# Mutations in a minibinder against a Treponema amidohydrolase-related protein

The target was an amidohydrolase-related domain-containing protein from Treponema.

Target sequence: MTDYHVHIGQFEDVYYYADRVFSALKTCGTDEVYFSSTTSCMYFKECSDLTDKSDLKAQAPSAKNLYEGIKEEVSNALLAAKKIGIKAYALYWCVPELHKSLGFSVCEVMKTLPYEGFKIHPLAQKWNLSESFTALLTEEIFSYAEQNGLRIVIHCGDDTICSPRLFENQIKKHPKAIVQLAHSRPVNDTLYMLKKYPNTICDTAFAPKYVVGEIRNAGFSDRLLYGSDFPITHYRKIAPKEDPTEKELLEFLNN

Starting binder sequence: MTKEELEKEYKKFKKEAEKIFKKEGLKVDVDKIAKKYGYKLTLKKKGKFIDIYDADGELVKSFF

Folding the sequences together gives this model.
């Protein structure tokens, strides 16, 4: 079974080790995962949000150290997947302020590891399409994905900021880029995008049952992918105070 | 639960939900949600996650 929406790494005060996440999923019958690192949501010293937050700035890693740490983390996750016998596809979680701070292109980053696509979270990453750097970076991502047949997983939510329609212009302009409208919320905007743009798909990751039902009833079952959102689902329910063990993750999946 | 108890609990829920949405800069029509999914709703906020569940514990809205 393929899980098209998995996370590893740091989330809030908790670290989800890739070997533990993948081992628990494999034990429960998952053979393939598409994953991205939530460590990408951590603050770094050069974040614009930290101008007035000196204590957080003092504790945050530099942009360079965060990027290199994430690269090592993903590399280690891919190695762990091989040892476990789960097929893992890494998605590069693109952070506009990190690219601005370090001056890396999309092409340069995508050559550093065998990435199979992108993750975009418009709310977590403050994805401002009106800002020229972010607009150009977005074009670079969509163009790269189109040219290489890669996937772009975009976080969608019930708020107006993360509408499935946010990137409509880029999706229209790049019909060969495969765009996964994650969480499928809100359902009316997801259905609009599925009807209008053949290169869009969606997933079940933390999607309400009614959303899944409406997508299937509209005839889009073949474009609705299984995604668990694991282990963020564990975080949402358990609120762990320590980094979860493999046993704890397995017990959560079997519950 | 009586009709009066449900109305009292819904008013409490709505007041708390609107306070959270205002703090987070979200414009959400709570009455529209309740009209569609029932008036016995639970809001669970954890960090950035704002999730609303119906009377059966089923997720109906998620705002992160």

All structures and changes in binding described here were computed, and none was measured experimentally.

## Round 1: Arg36, Ala49 and Ala62

The binder received arginine in place of Lys36 and alanine in place of both Phe49 and Ser62, and predicted binding was essentially unchanged. Phe49 had rested against target Phe11, Ile232, Tyr235 and Arg236, whereas Ala49 reached only Arg236. Ala62 lacked the serine hydroxyl but hydrogen-bonded through its backbone to target Asp158 and Arg185. Either the lost contacts mattered little or the mutations offset one another. The starting design remained the incumbent, the best design so far.

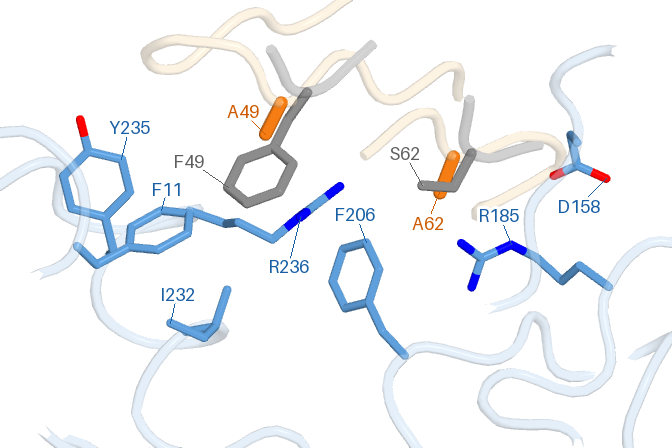
Alanine in place of binder Ser62 and Phe49, with old side chains gray, new ones orange, and target residues, including Phe11, Asp158 and Arg236, blue. Here and below, any dashes link polar atoms that lie close in one sampled model; some don't hold up in repeat predictions, and the text doesn't count them.

## Round 2: Tyr26, His53 and Ile64

Tyrosine in place of Leu26, histidine in place of Tyr53 and isoleucine in place of Phe64 were predicted to weaken binding. Leu26 and Tyr53 had only grazed the target, while Phe64 had lain against target His121, Leu123 and Ala124. A branched isoleucine may fit there less well than a flat ring, but the variant could not be placed reliably.

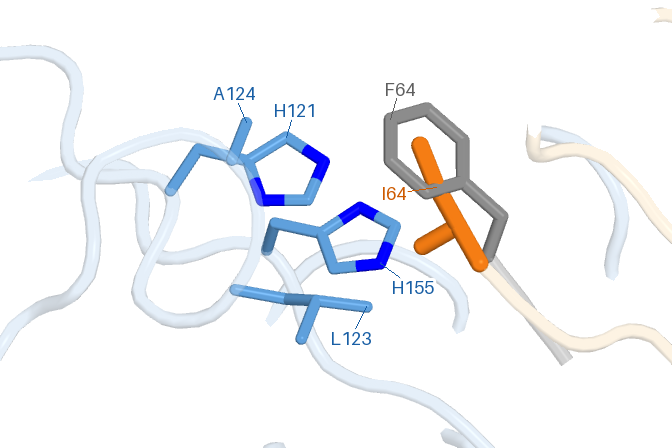
Isoleucine in place of binder Phe64, beside target His121, Leu123 and Ala124.

## Round 3: Ala36, Glu46 and Leu63

With alanine in place of Lys36, glutamate in place of Lys46 and leucine in place of Phe63, predicted affinity decreased. In the incumbent's strands, Lys46 touched target Arg236 and Ala239, and Phe63 covered target Asp158 and Asp159. Reversing the charge or removing the ring could have been responsible, although the new pose was too uncertain to tell.

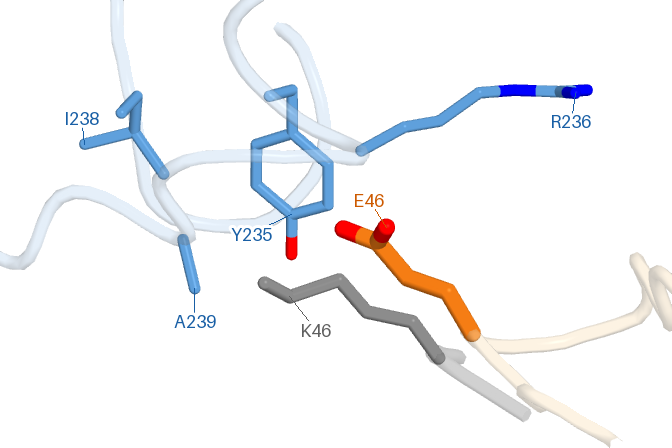
Glutamate in place of binder Lys46, overlaid on the incumbent's pose near target Arg236 and Ala239.

## Round 4: Gly46, Ala60 and Glu61

A variant with glycine in place of Lys46, alanine in place of Val60 and glutamate in place of Lys61 came out behind in the prediction. Lys61, on the third strand, had formed a salt bridge with target Asp158, which glutamate would be expected to repel. Glycine might also have loosened the first strand. No dependable pose emerged to support either inference.

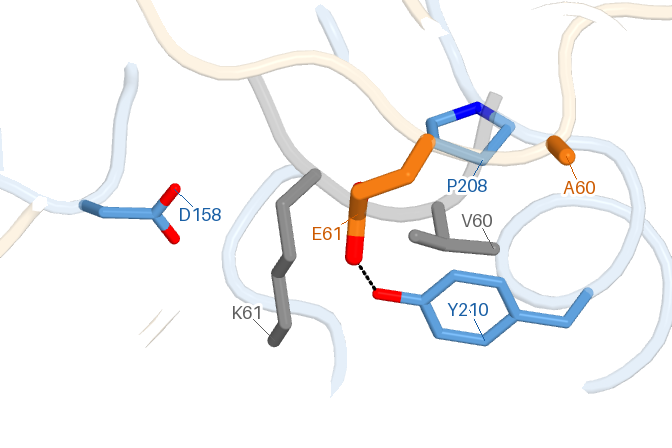
Glutamate in place of binder Lys61 and alanine in place of Val60, with target Asp158, Pro208 and Tyr210.

## Round 5: Val59, Leu62 and Leu64

Predicted binding was weaker with valine in place of Leu59 and leucine in place of both Ser62 and Phe64. Leu59 had leaned on target Phe206 and Pro208, and Ser62 had hydrogen-bonded to target Asp158 and Arg185. Leucine may have been too bulky for that polar site, but the binder's placement was unresolved and the other mutations could have contributed.

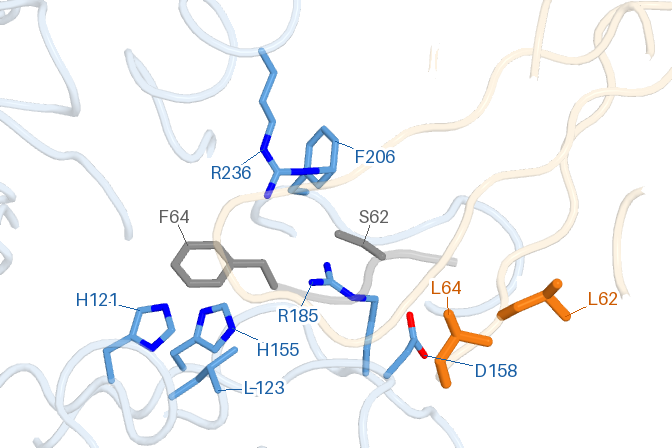
Leucine in place of binder Ser62 and Phe64, superimposed on the incumbent's pose near target Leu123, Asp158 and Arg185.

## Round 6: Phe44, Tyr46 and Glu62

Phenylalanine in place of Lys44, tyrosine in place of Lys46 and glutamate in place of Ser62 were predicted to impair binding. Although Glu62 might have paired with target Arg185, it would also have brought a longer, acidic side chain close to target Asp158. Without a trustworthy pose, crowding and repulsion remained conjectures.

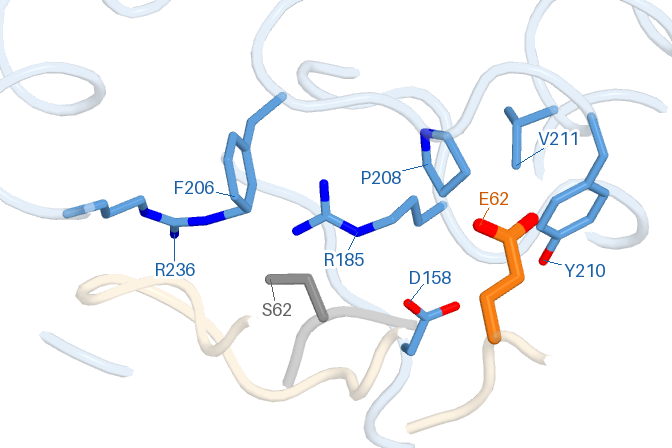
Glutamate in place of binder Ser62, laid onto the incumbent's pose among target Asp158, Arg185 and Phe206.

## Round 7: Ile59, Leu60 and Trp64

Isoleucine in place of Leu59, leucine in place of Val60 and tryptophan in place of Phe64 left predicted affinity about level, and the incumbent stayed. These mutations preserved hydrophobic or aromatic character, and Val60 had bonded to target Tyr210 through its backbone, as leucine also could. That may explain the tolerance, though the new contacts could not be established.

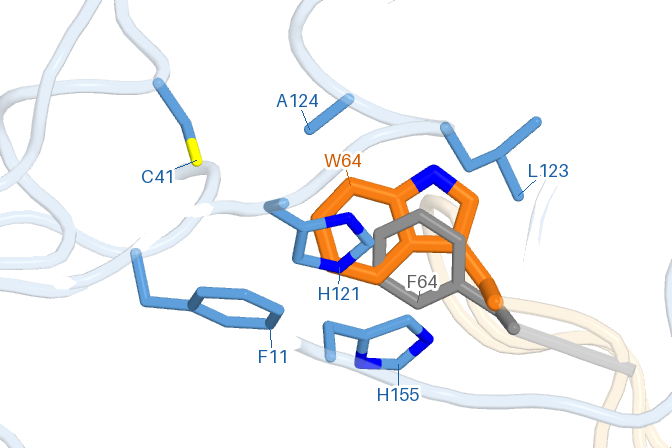
Tryptophan in place of binder Phe64, near target Phe11, His121 and Leu123.

## Round 8: Arg36, Arg48 and Ala62

Arginine in place of both Lys36 and Lys48, with alanine in place of Ser62, was predicted to strengthen binding. Neither lysine had held a steady contact. Now Arg36, on the second helix, formed a salt bridge with target Glu214, and Arg48, in a loop, formed one with target Glu12. Arginine's broad guanidinium group probably engaged these carboxylates more readily. Ala62 kept the backbone pairing with target Asp158. All three mutations passed into the new incumbent.

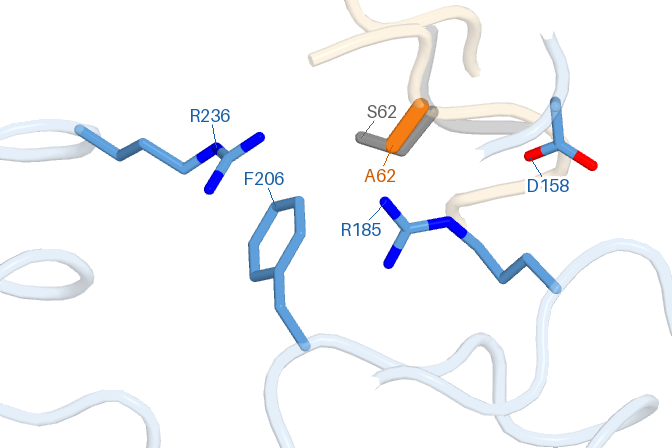
Alanine in place of binder Ser62, with target Asp158, Arg185 and Phe206.

## Round 9: Ala49

With alanine in place of Phe49 as the sole mutation, predicted affinity increased, and this variant became the incumbent. This second-strand position gave up target Phe11, Ile232 and Tyr235 and retained Arg236. Nearby, Arg48 gained a backbone hydrogen bond to target Glu12, while Lys46 settled against target Tyr235 and lost its bond to the backbone of target Lys237. Removing the ring may have let the adjoining loop seat better. The design differed from the neutral variant of round 1 only by Arg48, which pointed to that arginine's value.

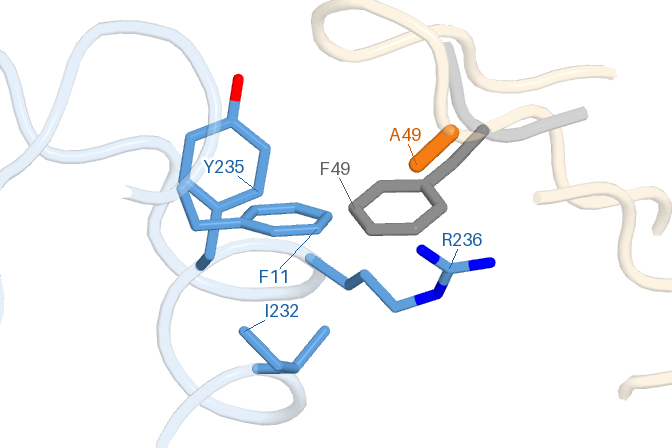
Alanine in place of binder Phe49, facing target Phe11, Ile232, Tyr235 and Arg236.

## Round 10: Val37, Trp51 and Met64

Valine in place of Tyr37, tryptophan in place of Asp51 and methionine in place of Phe64 made predicted binding far weaker. Tyr37 had packed against and hydrogen-bonded to target Tyr210, and Asp51 had formed a salt bridge with target Arg236 that tryptophan could not reproduce. No reliable pose was obtained, and the cost could not be assigned to any one mutation.

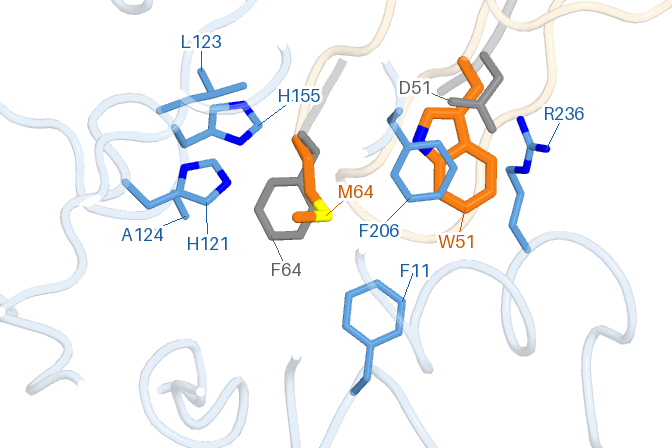
Methionine in place of binder Phe64 and tryptophan in place of Asp51, with target Leu123, Phe206 and Arg236.

## Round 11: Tyr49

Tyrosine in place of Ala49 came out far behind in the prediction. Alanine had sat against target Arg236, whereas the tyrosine variant's position was uncertain. Since phenylalanine had also fared worse than alanine, an aromatic ring here plausibly hindered the neighboring loop, and tyrosine's hydroxyl may have added a group that was costly to bury.

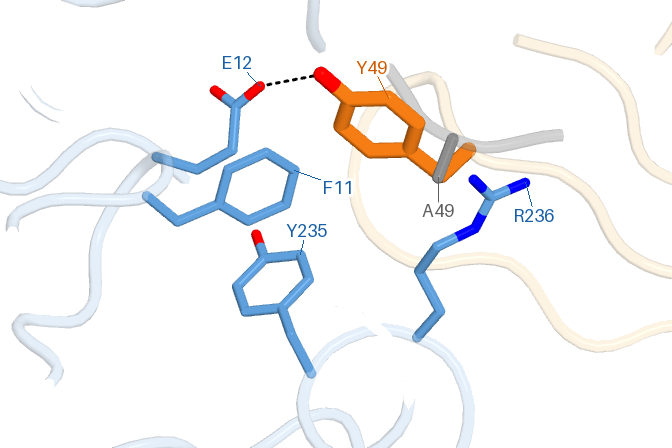
Tyrosine in place of binder Ala49, near target Phe11, Glu12, Tyr235 and Arg236.

## Round 12: Asn46, Asp58 and Glu64

Asparagine in place of Lys46, aspartate in place of Glu58 and glutamate in place of Phe64 were predicted to impair binding severely. Glu58 had paired with target Lys209, which the shorter aspartate might not reach. Glu64 would have put a charge among target Phe11, Leu123 and Ala124, a nonpolar patch. Both explanations were tentative, as the complex was poorly defined.

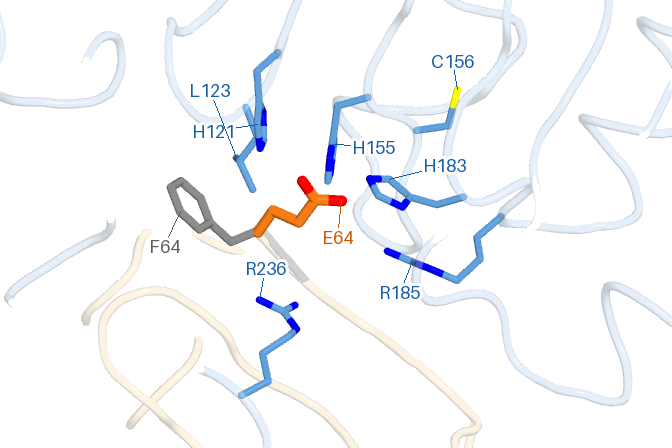
Glutamate in place of binder Phe64, overlaid on the incumbent's pose beside target His121, Leu123 and His155.

## Round 13: Val46, His47 and Tyr62

With valine in place of Lys46, histidine in place of Gly47 and tyrosine in place of Ala62, predicted affinity decreased sharply. Gly47 had scarcely met the target, but may have allowed a turn that histidine would strain. Ala62 had fitted beside target Asp158 and Phe206, where tyrosine perhaps lacked room. The variant adopted no convincing pose.

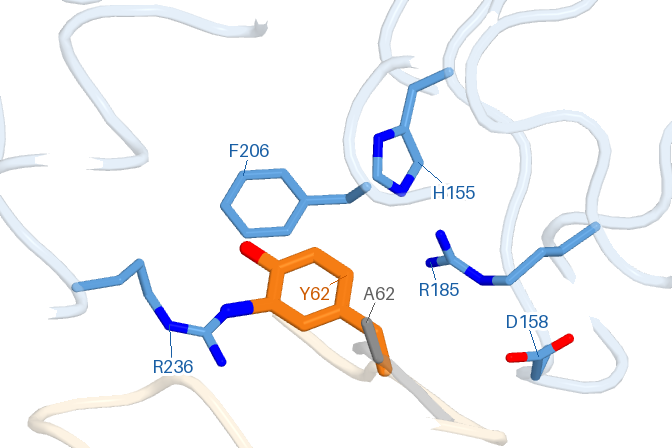
Tyrosine in place of binder Ala62, among target Asp158, Arg185 and Phe206.

## Round 14: Ile26, Ser45 and Ser61

Isoleucine in place of Leu26, with serine in place of both Lys45 and Lys61, was predicted to improve binding greatly, and all three mutations were carried forward. Ile26 kept the loop's contact with target Leu123 and added target Asp159. Beside it, Lys27 gained a backbone-to-backbone hydrogen bond with target Thr160, and Val28 came against target Asp158. Ser61 replaced the salt bridge to that aspartate with a hydrogen bond, while position 45 still made no steady contact.

Closer seating of the binder loop seemingly outweighed the losses, which included the hydrogen bond from Tyr37 to target Tyr210, but no mutation was tested alone.

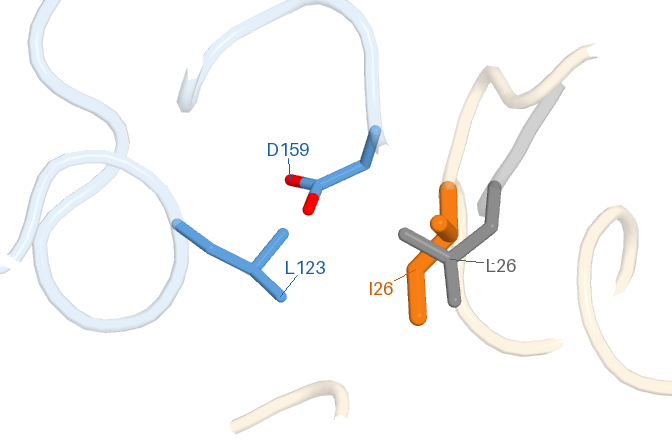
Isoleucine in place of binder Leu26, beside target Leu123 and Asp159.

## Round 15: Asp28, Phe37 and Ala58

Aspartate in place of Val28, phenylalanine in place of Tyr37 and alanine in place of Glu58 came out far behind the new incumbent in the prediction. Val28 had nestled against target Asp158 and Asp159, but Asp28 only brushed Asp158, consistent with charge repulsion. Phe37 kept target Tyr210 but lost Pro208, and Ala58 relinquished target Pro208 and Lys209. Any of these losses could have mattered.

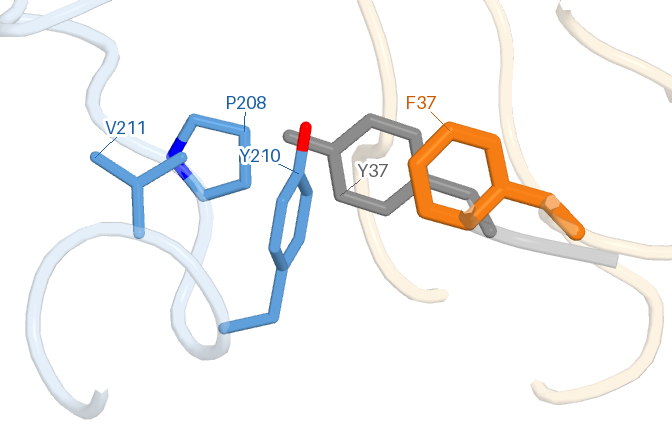
Phenylalanine in place of binder Tyr37, with target Pro208, Tyr210 and Val211.

## Round 16: Lys48

Lysine in place of Arg48 was predicted to weaken binding greatly. Arginine had engaged target Glu12 through a salt bridge and a backbone hydrogen bond, lain against target Tyr43 and bonded to the backbone of target Cys41. Lysine managed only a hydrogen bond to Tyr43, and distant contacts shifted too, with Ile26 leaving target Asp159. Because the charge was conserved, the guanidinium's flat shape and multiple hydrogen-bond donors were probably decisive.

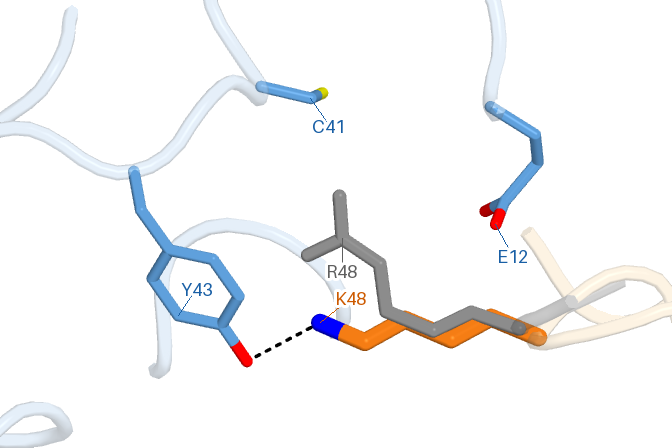
Lysine in place of binder Arg48, near target Glu12, Cys41 and Tyr43.

## Round 17: Ile28, Gly46 and Lys48

With isoleucine in place of Val28, glycine in place of Lys46 and lysine in place of Arg48, predicted binding was much weaker. In the incumbent, Lys46 formed a salt bridge with target Asp13 and bonded to the backbone of target Ala239 and Pro240, using a side chain that glycine lacks. The new arrangement was uncertain, and losing Arg48 could alone have accounted for the decline.

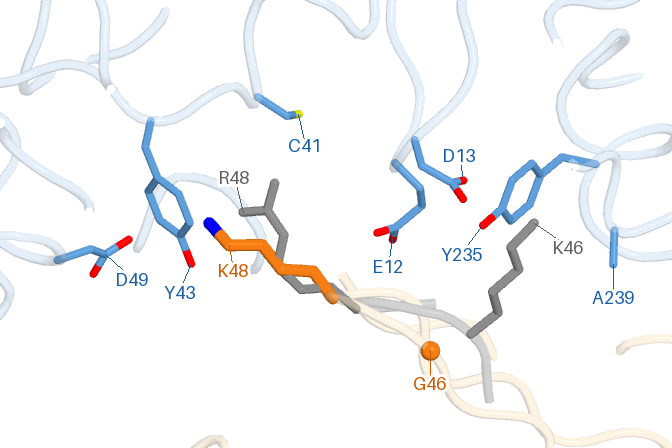
Lysine in place of binder Arg48 and glycine in place of Lys46, with target Glu12, Asp13, Tyr43 and Ala239.

## The resulting design and the target's preferences

The round 14 design was the best overall, with far stronger predicted binding than the start and a confidently modelled interface. It carried Ile26, Arg36, Ser45, Arg48, Ala49, Ser61 and Ala62.

Final binder sequence: MTKEELEKEYKKFKKEAEKIFKKEGIKVDVDKIAKRYGYKLTLKSKGRAIDIYDADGELVSAFF

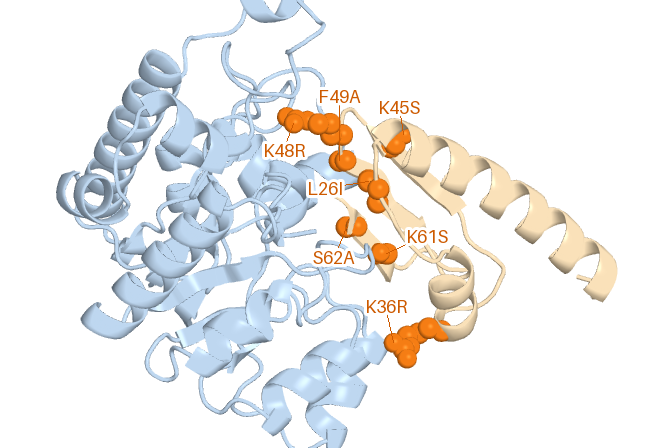
The whole final complex, with the target pale blue, the binder pale orange and side chains that differ from the start as orange spheres.

The predictions most clearly favored arginine at binder position 48, facing target Glu12, Cys41 and Tyr43, and a small alanine at 49. Single mutations argued against lysine at the former and aromatic rings at the latter.

Other preferences rested on modelled contacts and combined mutations. Along target Asp158 to Thr160, the predictions favored aliphatic side chains at binder positions 26 and 28, backbone pairing at 27, small residues at 61 and 62, and phenylalanine at 63. Binder Arg36, Tyr37, Glu58 and aliphatic residues at 59 and 60 covered the target from Phe206 to Tyr210. Binder Lys46 and Asp51 supplied countercharges for target Asp13 and Arg236, and an aromatic ring at 64 suited the patch around target Phe11 and Ala124. The predictions disfavored variants that replaced Lys46, put bulk at 62, or placed acidic side chains at 28, 61, 62 or 64.